# Fitting a minibinder to a thioesterase surface

The surface this binder covers is made mostly of loops, with a little helix and strand alongside. It is rich in phenylalanine and proline, and an aspartate lies among its nonpolar side chains. It belongs to a probable 4-hydroxybenzoyl CoA thioesterase from Pseudomonadota.

Target sequence: MTQHPDSDTAREAARFVVERRVRFEDCDPAGIVFFPNYLRMLNSVVEDWLESLGYPWTELVSVRRMGTPTAQLDTRFLAPSVFGETLRWELSIEKLGNASLVLNHLASGKDKPRLSARQVIVATSLDNHKSIAWPDDVRGAIARFMENRDA

The starting design is a helical minibinder of 81 residues: SMFEIYLEFVKERFDKLPPDDAEGLLKLYQSVSLQLAFVKSQNDPEFADVIKEMKELKKEMVAFGKKNGMDEAVEEMGKYN

Computed backbone of the complex, before any changes:
Amino acid sequence: MTQHPDSDTAREAARFVVERRVRFEDCDPAGIVFFPNYLRMLNSVVEDWLESLGYPWTELVSVRRMGTPTAQLDTRFLAPSVFGETLRWELSIEKLGNASLVLNHLASGKDKPRLSARQVIVATSLDNHKSIAWPDDVRGAIARFMENRDA
Amino acid sequence: SMFEIYLEFVKERFDKLPPDDAEGLLKLYQSVSLQLAFVKSQNDPEFADVIKEMKELKKEMVAFGKKNGMDEAVEEMGKYN
């Protein structure tokens, strides 16, 4: 009775996963992560993701003369994080637009989530500060990541 | 809000603080002082109640320190007002 090609039912959204240990510099004196430092970690995950696709941030800025400023960032703080724990950061792509990208982020501790975020970034020329279409090679790499191929 | 989640967490740690742990009291006071400055910097009337609660918690921490003979910690805490 079941249909044979159920490939979509077996797949999960493609995710980029990295771990970040909560460091002393992330914390207040009581060892509790100070909220802005989650955003610094989140940004570092985006940079690591782009590098994993073949696009180190330094190449994008210095050679391509493009940036990806954040146009919208919605965060949900779910639970505190403390010094010494390890945060598992998951990044996935909700939507690939012509000049934009919608990312979802989840940072989880051992027992439960700590923070989730929805981020919109816009491909932007550093020469004139206007939005630009994703270069074809970058767009192709993002699309391949979303299809869970050679990420 | 994230400030209310923070406040609940710190209140639980304060409630469990041993009466001889002066260093722990000072570190919690410093944490609340930093968070209070951060929430005040938002300049958002929505946070007025949580700001008031953080200020009251700091007063409770001072009272706890005085009740338990933590004179050096209480003096040091005064530097964060």

All structures here are computed, and each effect on binding is read from a scoring of the modelled interface, with nothing measured.

The binder's first helix lies against target A30, I32, F35, F77, P80 and V82. Its second helix covers target D28 to A30 and F34 to P36. Each trial mutates the best design so far, and mutations carry forward only when they improve on it.

## Y6H

Can histidine stand in for tyrosine on the first helix? Y6H is predicted to weaken binding. The tyrosine only grazes target I32, yet the histidine variant cannot be placed on the target with confidence. So faint a contact does not explain the loss.

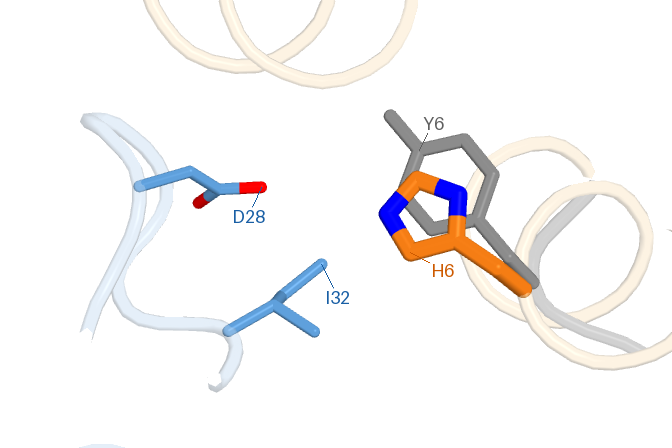
Y6H, with the old side chain in gray, the new one in orange and target D28 and I32 in blue. Dashes in these pictures mark polar contacts in a single prediction; the description keeps to bonds found in a majority of the models.

## L34V

What happens when a leucine on the second helix is shortened? L34V leaves predicted binding about the same. Leucine rests against target D28 and F34. Valine keeps only the F34 contact, while binder S31 picks up target A30, which may compensate. The leucine stays.

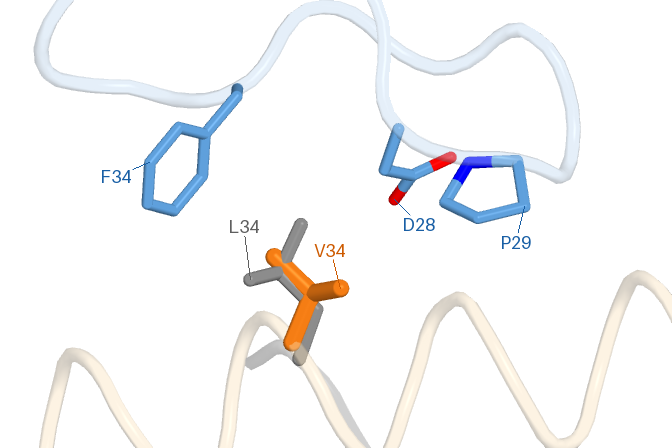
L34V beside target D28, P29 and F34.

## F38E

How does an acid fare in place of a ring on the second helix? F38E is inferior by the score. Phenylalanine nestles against target F34, F35 and P36, and with glutamate no reliable pose emerges. A carboxylate is probably a poor partner for these nonpolar rings, which cannot replace the water it would shed.

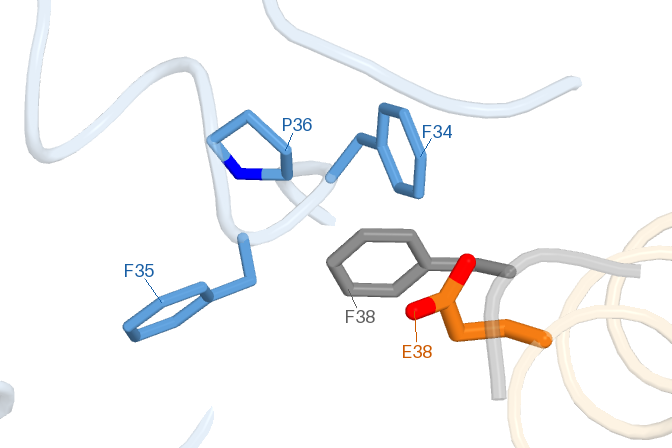
F38E with target F34, F35 and P36.

## F9W

What does a larger ring do on the first helix? F9W brings a large predicted loss. Phenylalanine sits against target I32, P80 and V82, whereas the tryptophan variant has no dependable placement. Both side chains are aromatic, so size or shape is the likely difficulty.

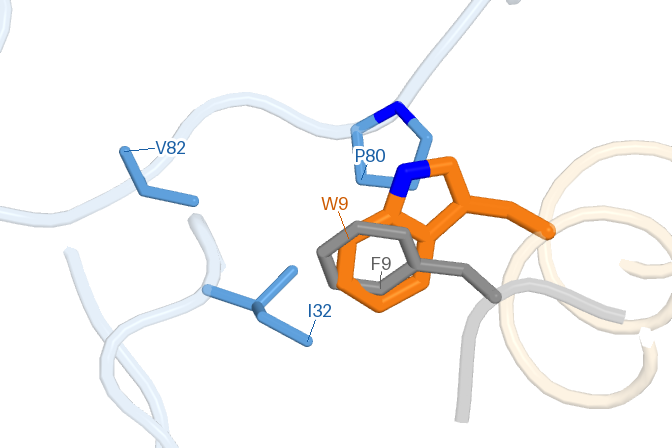
F9W with target I32, P80 and V82.

## F9Y and Q30L

Suppose the first helix gains a hydroxyl and the second loses an amide: what follows? With F9Y and Q30L, the design is expected to be a weaker binder. Binder F9 meets target I32, P80 and V82, and binder Q30 leans on target P29, but the variant's pose is uncertain. Burying a hydroxyl among hydrocarbons may be costly, though either mutation could be responsible.

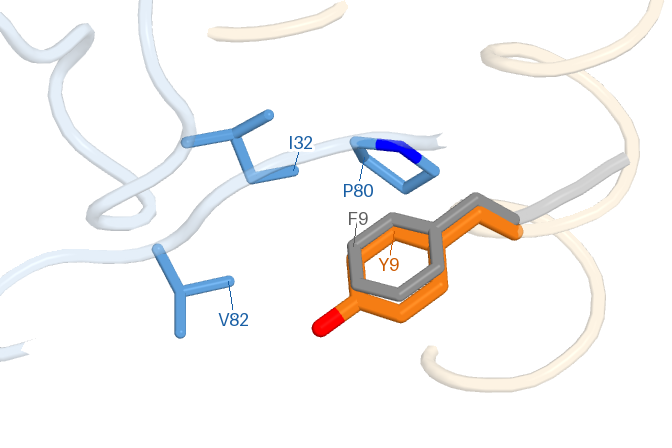
F9Y with target I32, P80 and V82.

## M2V and F38R

What about valine near the binder's N terminus, with arginine on the second helix? M2V and F38R are predicted to weaken binding greatly. The methionine reaches target F35 and F77, and the phenylalanine covers target F34 to P36. Without them, the model finds no convincing arrangement. Shorter reach and a charge on a nonpolar patch could both contribute.

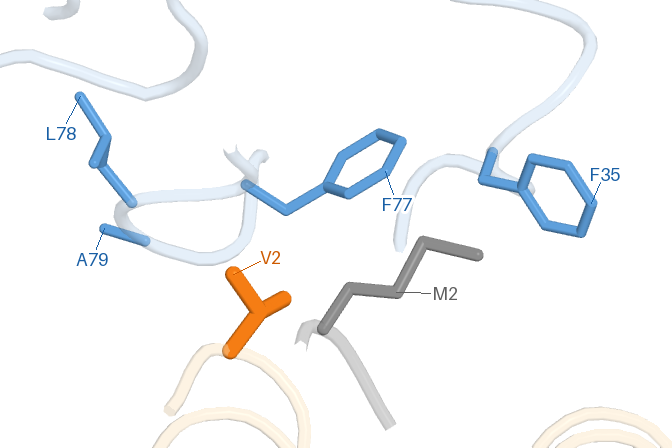
M2V near target F35, F77, L78 and A79.

## R13E and F38V

How does a charge reversal on the first helix combine with a smaller hydrophobic residue on the second? R13E with F38V gives a predicted loss. The arginine donates a hydrogen bond to the backbone of target A30, which a carboxylate cannot do. Valine also offers less surface than phenylalanine to target F34, F35 and P36. Either could matter, and the variant has no trustworthy pose to inspect.

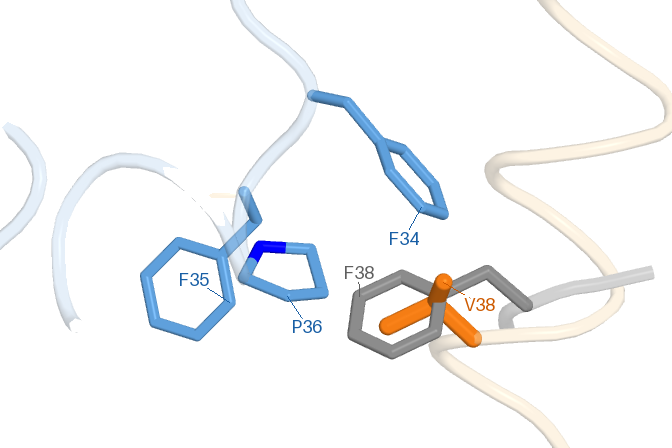
F38V with target F34, F35 and P36.

## F9I

Would a branched hydrocarbon suit binder position 9? F9I is far inferior by the score. The ring's contacts with target I32, P80 and V82 give way to an unresolved binding mode. Since larger tryptophan and smaller isoleucine both lose heavily, this site seems to select for phenylalanine's shape as well as its oiliness.

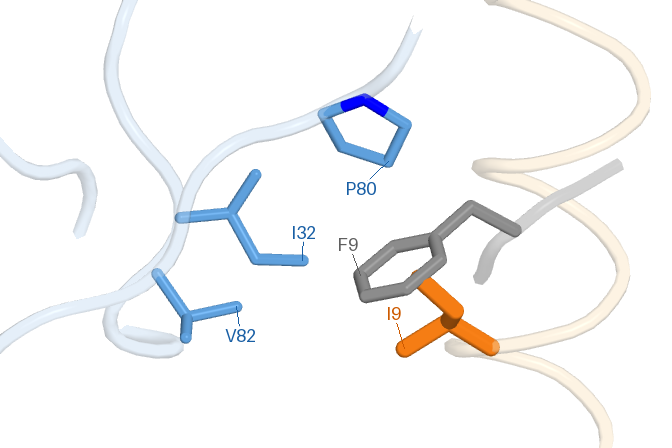
F9I with target I32, P80 and V82.

## I5L and Q35V

Does it matter if isoleucine becomes its isomer on the first helix and glutamine becomes valine on the second? I5L and Q35V are predicted to weaken binding. Binder I5 lies on target F77 and P80, and binder Q35 just brushes target F34. The variant cannot be positioned reliably, and the effects of altered branching and the missing amide cannot be separated.

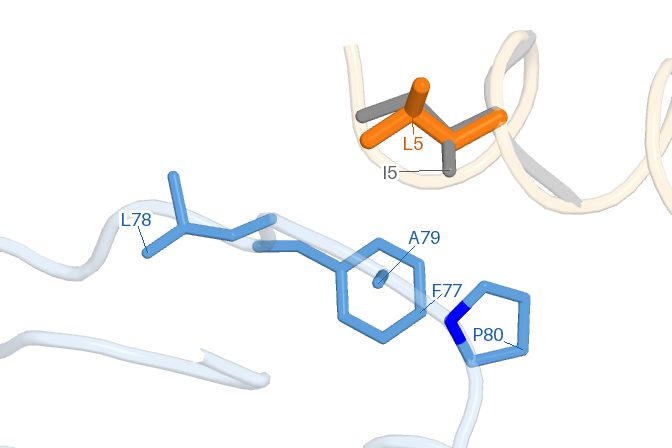
I5L, laid onto the earlier design's pose, with target F77, L78, A79 and P80.

## S31L

What if a small polar residue on the second helix becomes large and nonpolar? The S31L design is expected to be a much weaker binder. Serine forms a hydrogen bond with target D28, and with leucine no credible pose remains. Leucine cannot make that bond and may also crowd the target loop.

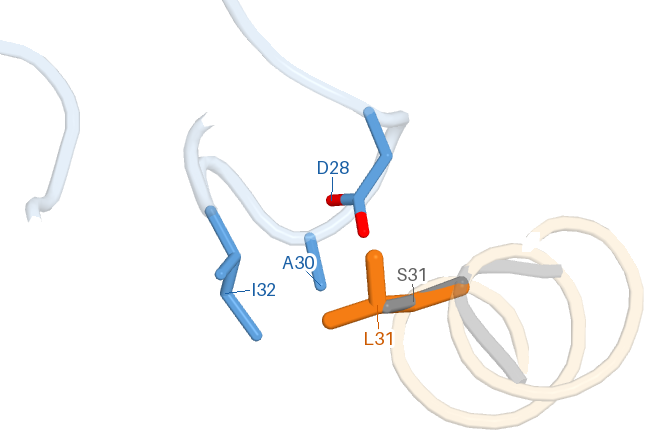
S31L, laid onto the earlier design's pose, with target D28, A30 and I32.

## K27F and Q30E

How do a ring and an acid fare a turn apart on the second helix? K27F with Q30E produces a large predicted loss. Binder K27 lies along target P29 and A30, and binder Q30 also touches that proline, but the variant's contacts are uncertain. Together the mutations make the binder more negative near target D28, so repulsion is plausible, as is an awkward fit for the ring.

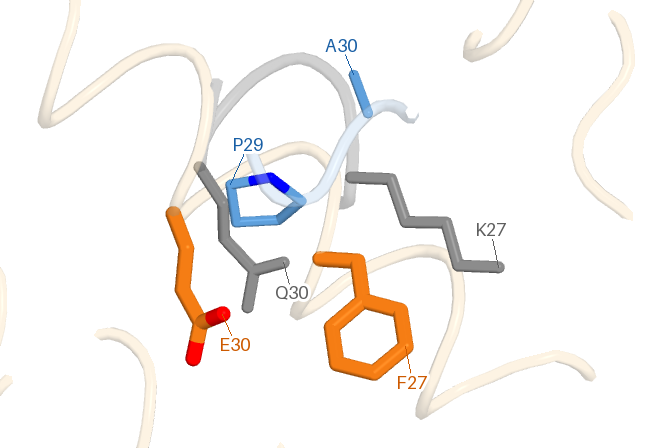
K27F and Q30E beside target P29 and A30.

## Q35N

What does removing one methylene from an amide side chain on the second helix do? Q35N is predicted to strengthen binding greatly. Glutamine only skims target F34, whereas asparagine forms a hydrogen bond with target D28. The shorter side chain probably holds its amide where the carboxylate can accept it, with less flexibility to give up. Q35N joins the best design so far.

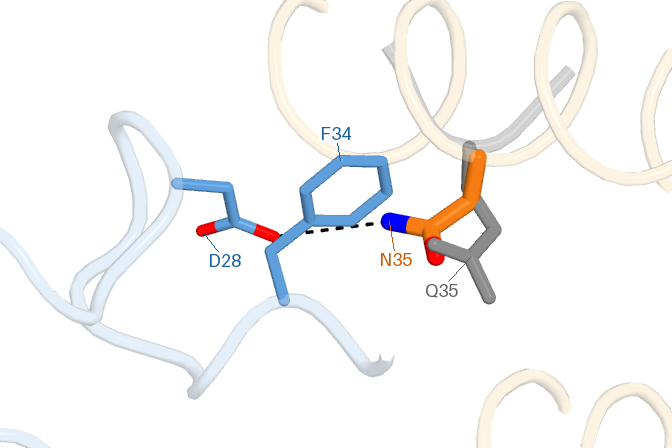
Q35N with target D28 and F34.

## I5E and N35Y

What comes of an acid on the first helix and tyrosine at binder position 35? I5E with N35Y is far inferior by the score. Binder I5 now rests on target F77, L78 and P80, and binder N35 bonds to target D28. The variant has no well-supported pose. Charge against a nonpolar patch and loss of the amide are both reasonable suspects.

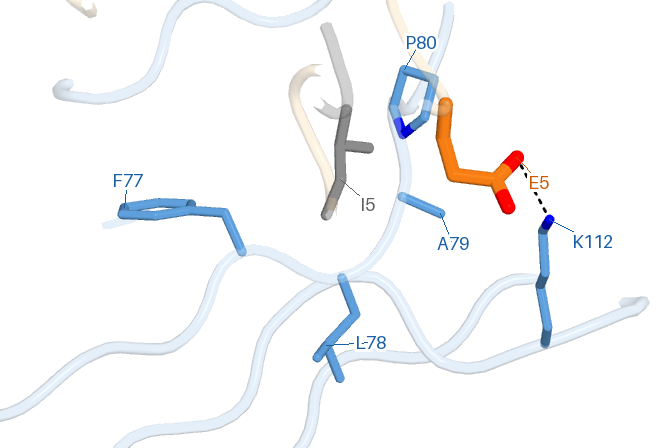
I5E with target F77, L78, A79, P80 and K112.

## L17V and Y80S

What happens when side chains shrink in a binder loop and on the fourth helix? L17V with Y80S yields a predicted gain. Neither position touches the target consistently, before or after, so the contacts offer no explanation. Both mutations carry forward, with their separate contributions unknown.

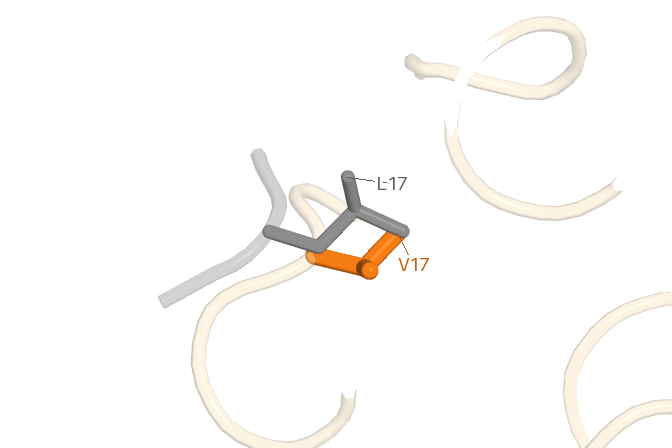
L17V, with no target residue close enough to be drawn.

## L34K

Does a positive charge suit binder position 34? With L34K, the design is expected to be a stronger binder. Lysine lies against target D28 and F34, just as leucine does. Its hydrocarbon stem probably preserves the packing while its amine adds attraction to the aspartate, although no salt bridge is seen. L34K is kept.

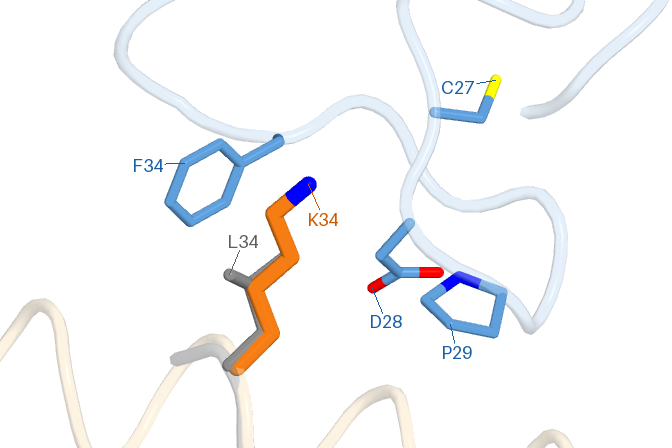
L34K with target C27, D28, P29 and F34.

## S31R

And what of a positive charge one turn earlier? S31R is predicted to weaken binding sharply. Serine both touches target D28 and hydrogen bonds to it, while the arginine variant cannot be confidently placed. As with leucine, bulk is the likely problem, here despite a complementary charge.

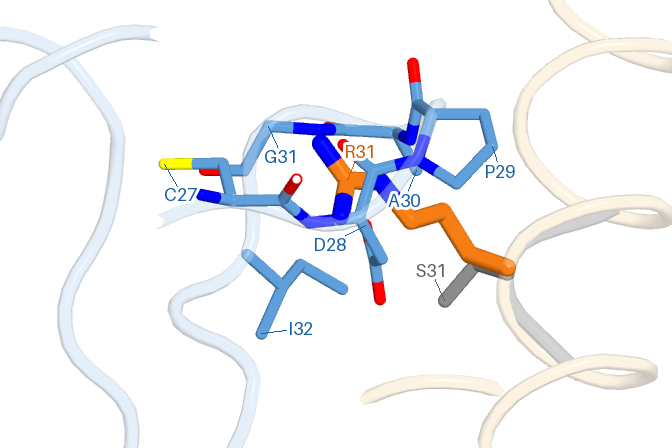
S31R, laid onto the earlier design's pose, with target C27, D28, P29, A30, G31 and I32.

## R13K

Can one basic residue replace another on the first helix? R13K is about level by the score. Arginine's hydrogen bond to the backbone of target A30 disappears, and lysine makes no lasting contact. That bond therefore seems to contribute little. The best design so far retains arginine.

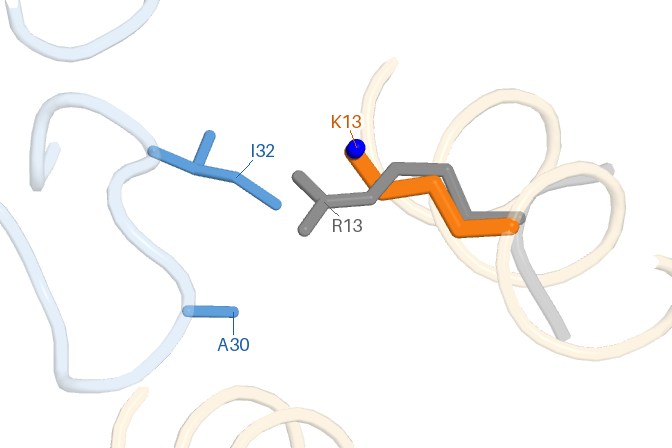
R13K near target A30 and I32.

## M2I and S31T

How do branched replacements of similar polarity fare on the first and second helices? M2I with S31T brings a large predicted loss. Binder M2 touches target F35 and F77, and binder S31 bonds to target D28, but the variant's placement is doubtful. Threonine keeps a hydroxyl, yet its methyl group may crowd the site. The loss could also come from isoleucine.

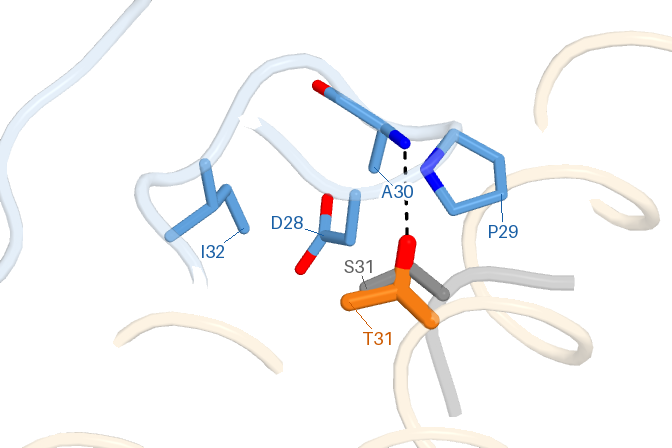
S31T with target D28, P29, A30 and I32.

## K34D

What does a short acid do at binder position 34? The K34D design is expected to be a much weaker binder. Where lysine presses against target D28 and F34, aspartate makes only glancing contact with target D28, P29 and F34. Short, neutral valine is tolerated here in the starting design, so repulsion from target D28 and reduced nonpolar packing are likelier causes than length alone.

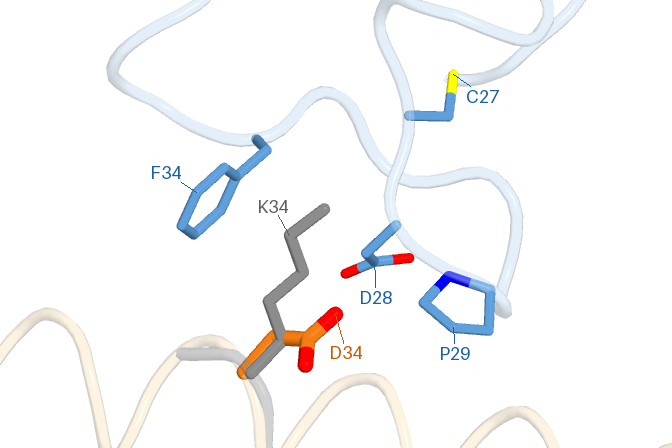
K34D with target C27, D28, P29 and F34.

## What this target wants

The best design overall carries L17V, L34K, Q35N and Y80S. It is far superior to the start by the score, and its interface is predicted with confidence.

Final sequence: SMFEIYLEFVKERFDKVPPDDAEGLLKLYQSVSKNLAFVKSQNDPEFADVIKEMKELKKEMVAFGKKNGMDEAVEEMGKSN

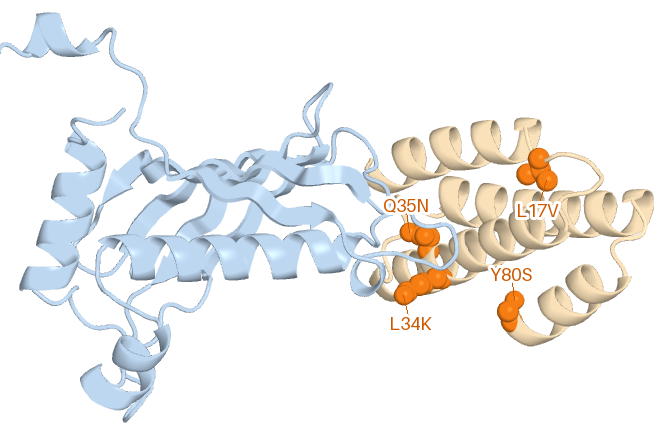
The final complex, with the target in pale blue, the binder in pale orange and the side chains that differ from the start as orange spheres.

The predictions favor well-fitted nonpolar side chains over the target's rings. Binder F9 meets target I32, P80 and V82, and binder F38 covers target F34, F35 and P36. Binder M2 and I5 extend the coverage around target F77, while binder K27 and Q30 rest on target P29, though these positions are tested only in paired mutations. Binder Y6, against target I32, is preferred to histidine.

Around target D28, the predictions favor compact hydrogen bond donors, serine at binder position 31 and asparagine at 35, with lysine at 34 supplying a nonpolar stem and a positive charge. At binder position 13, arginine and lysine serve about equally.

The changes they disfavor in the binder are acids at 34 or 38, bulky side chains at 31, and either tryptophan or isoleucine at 9. On this surface, matching charge or hydrophobicity appears to help only when the side chain also fits the space.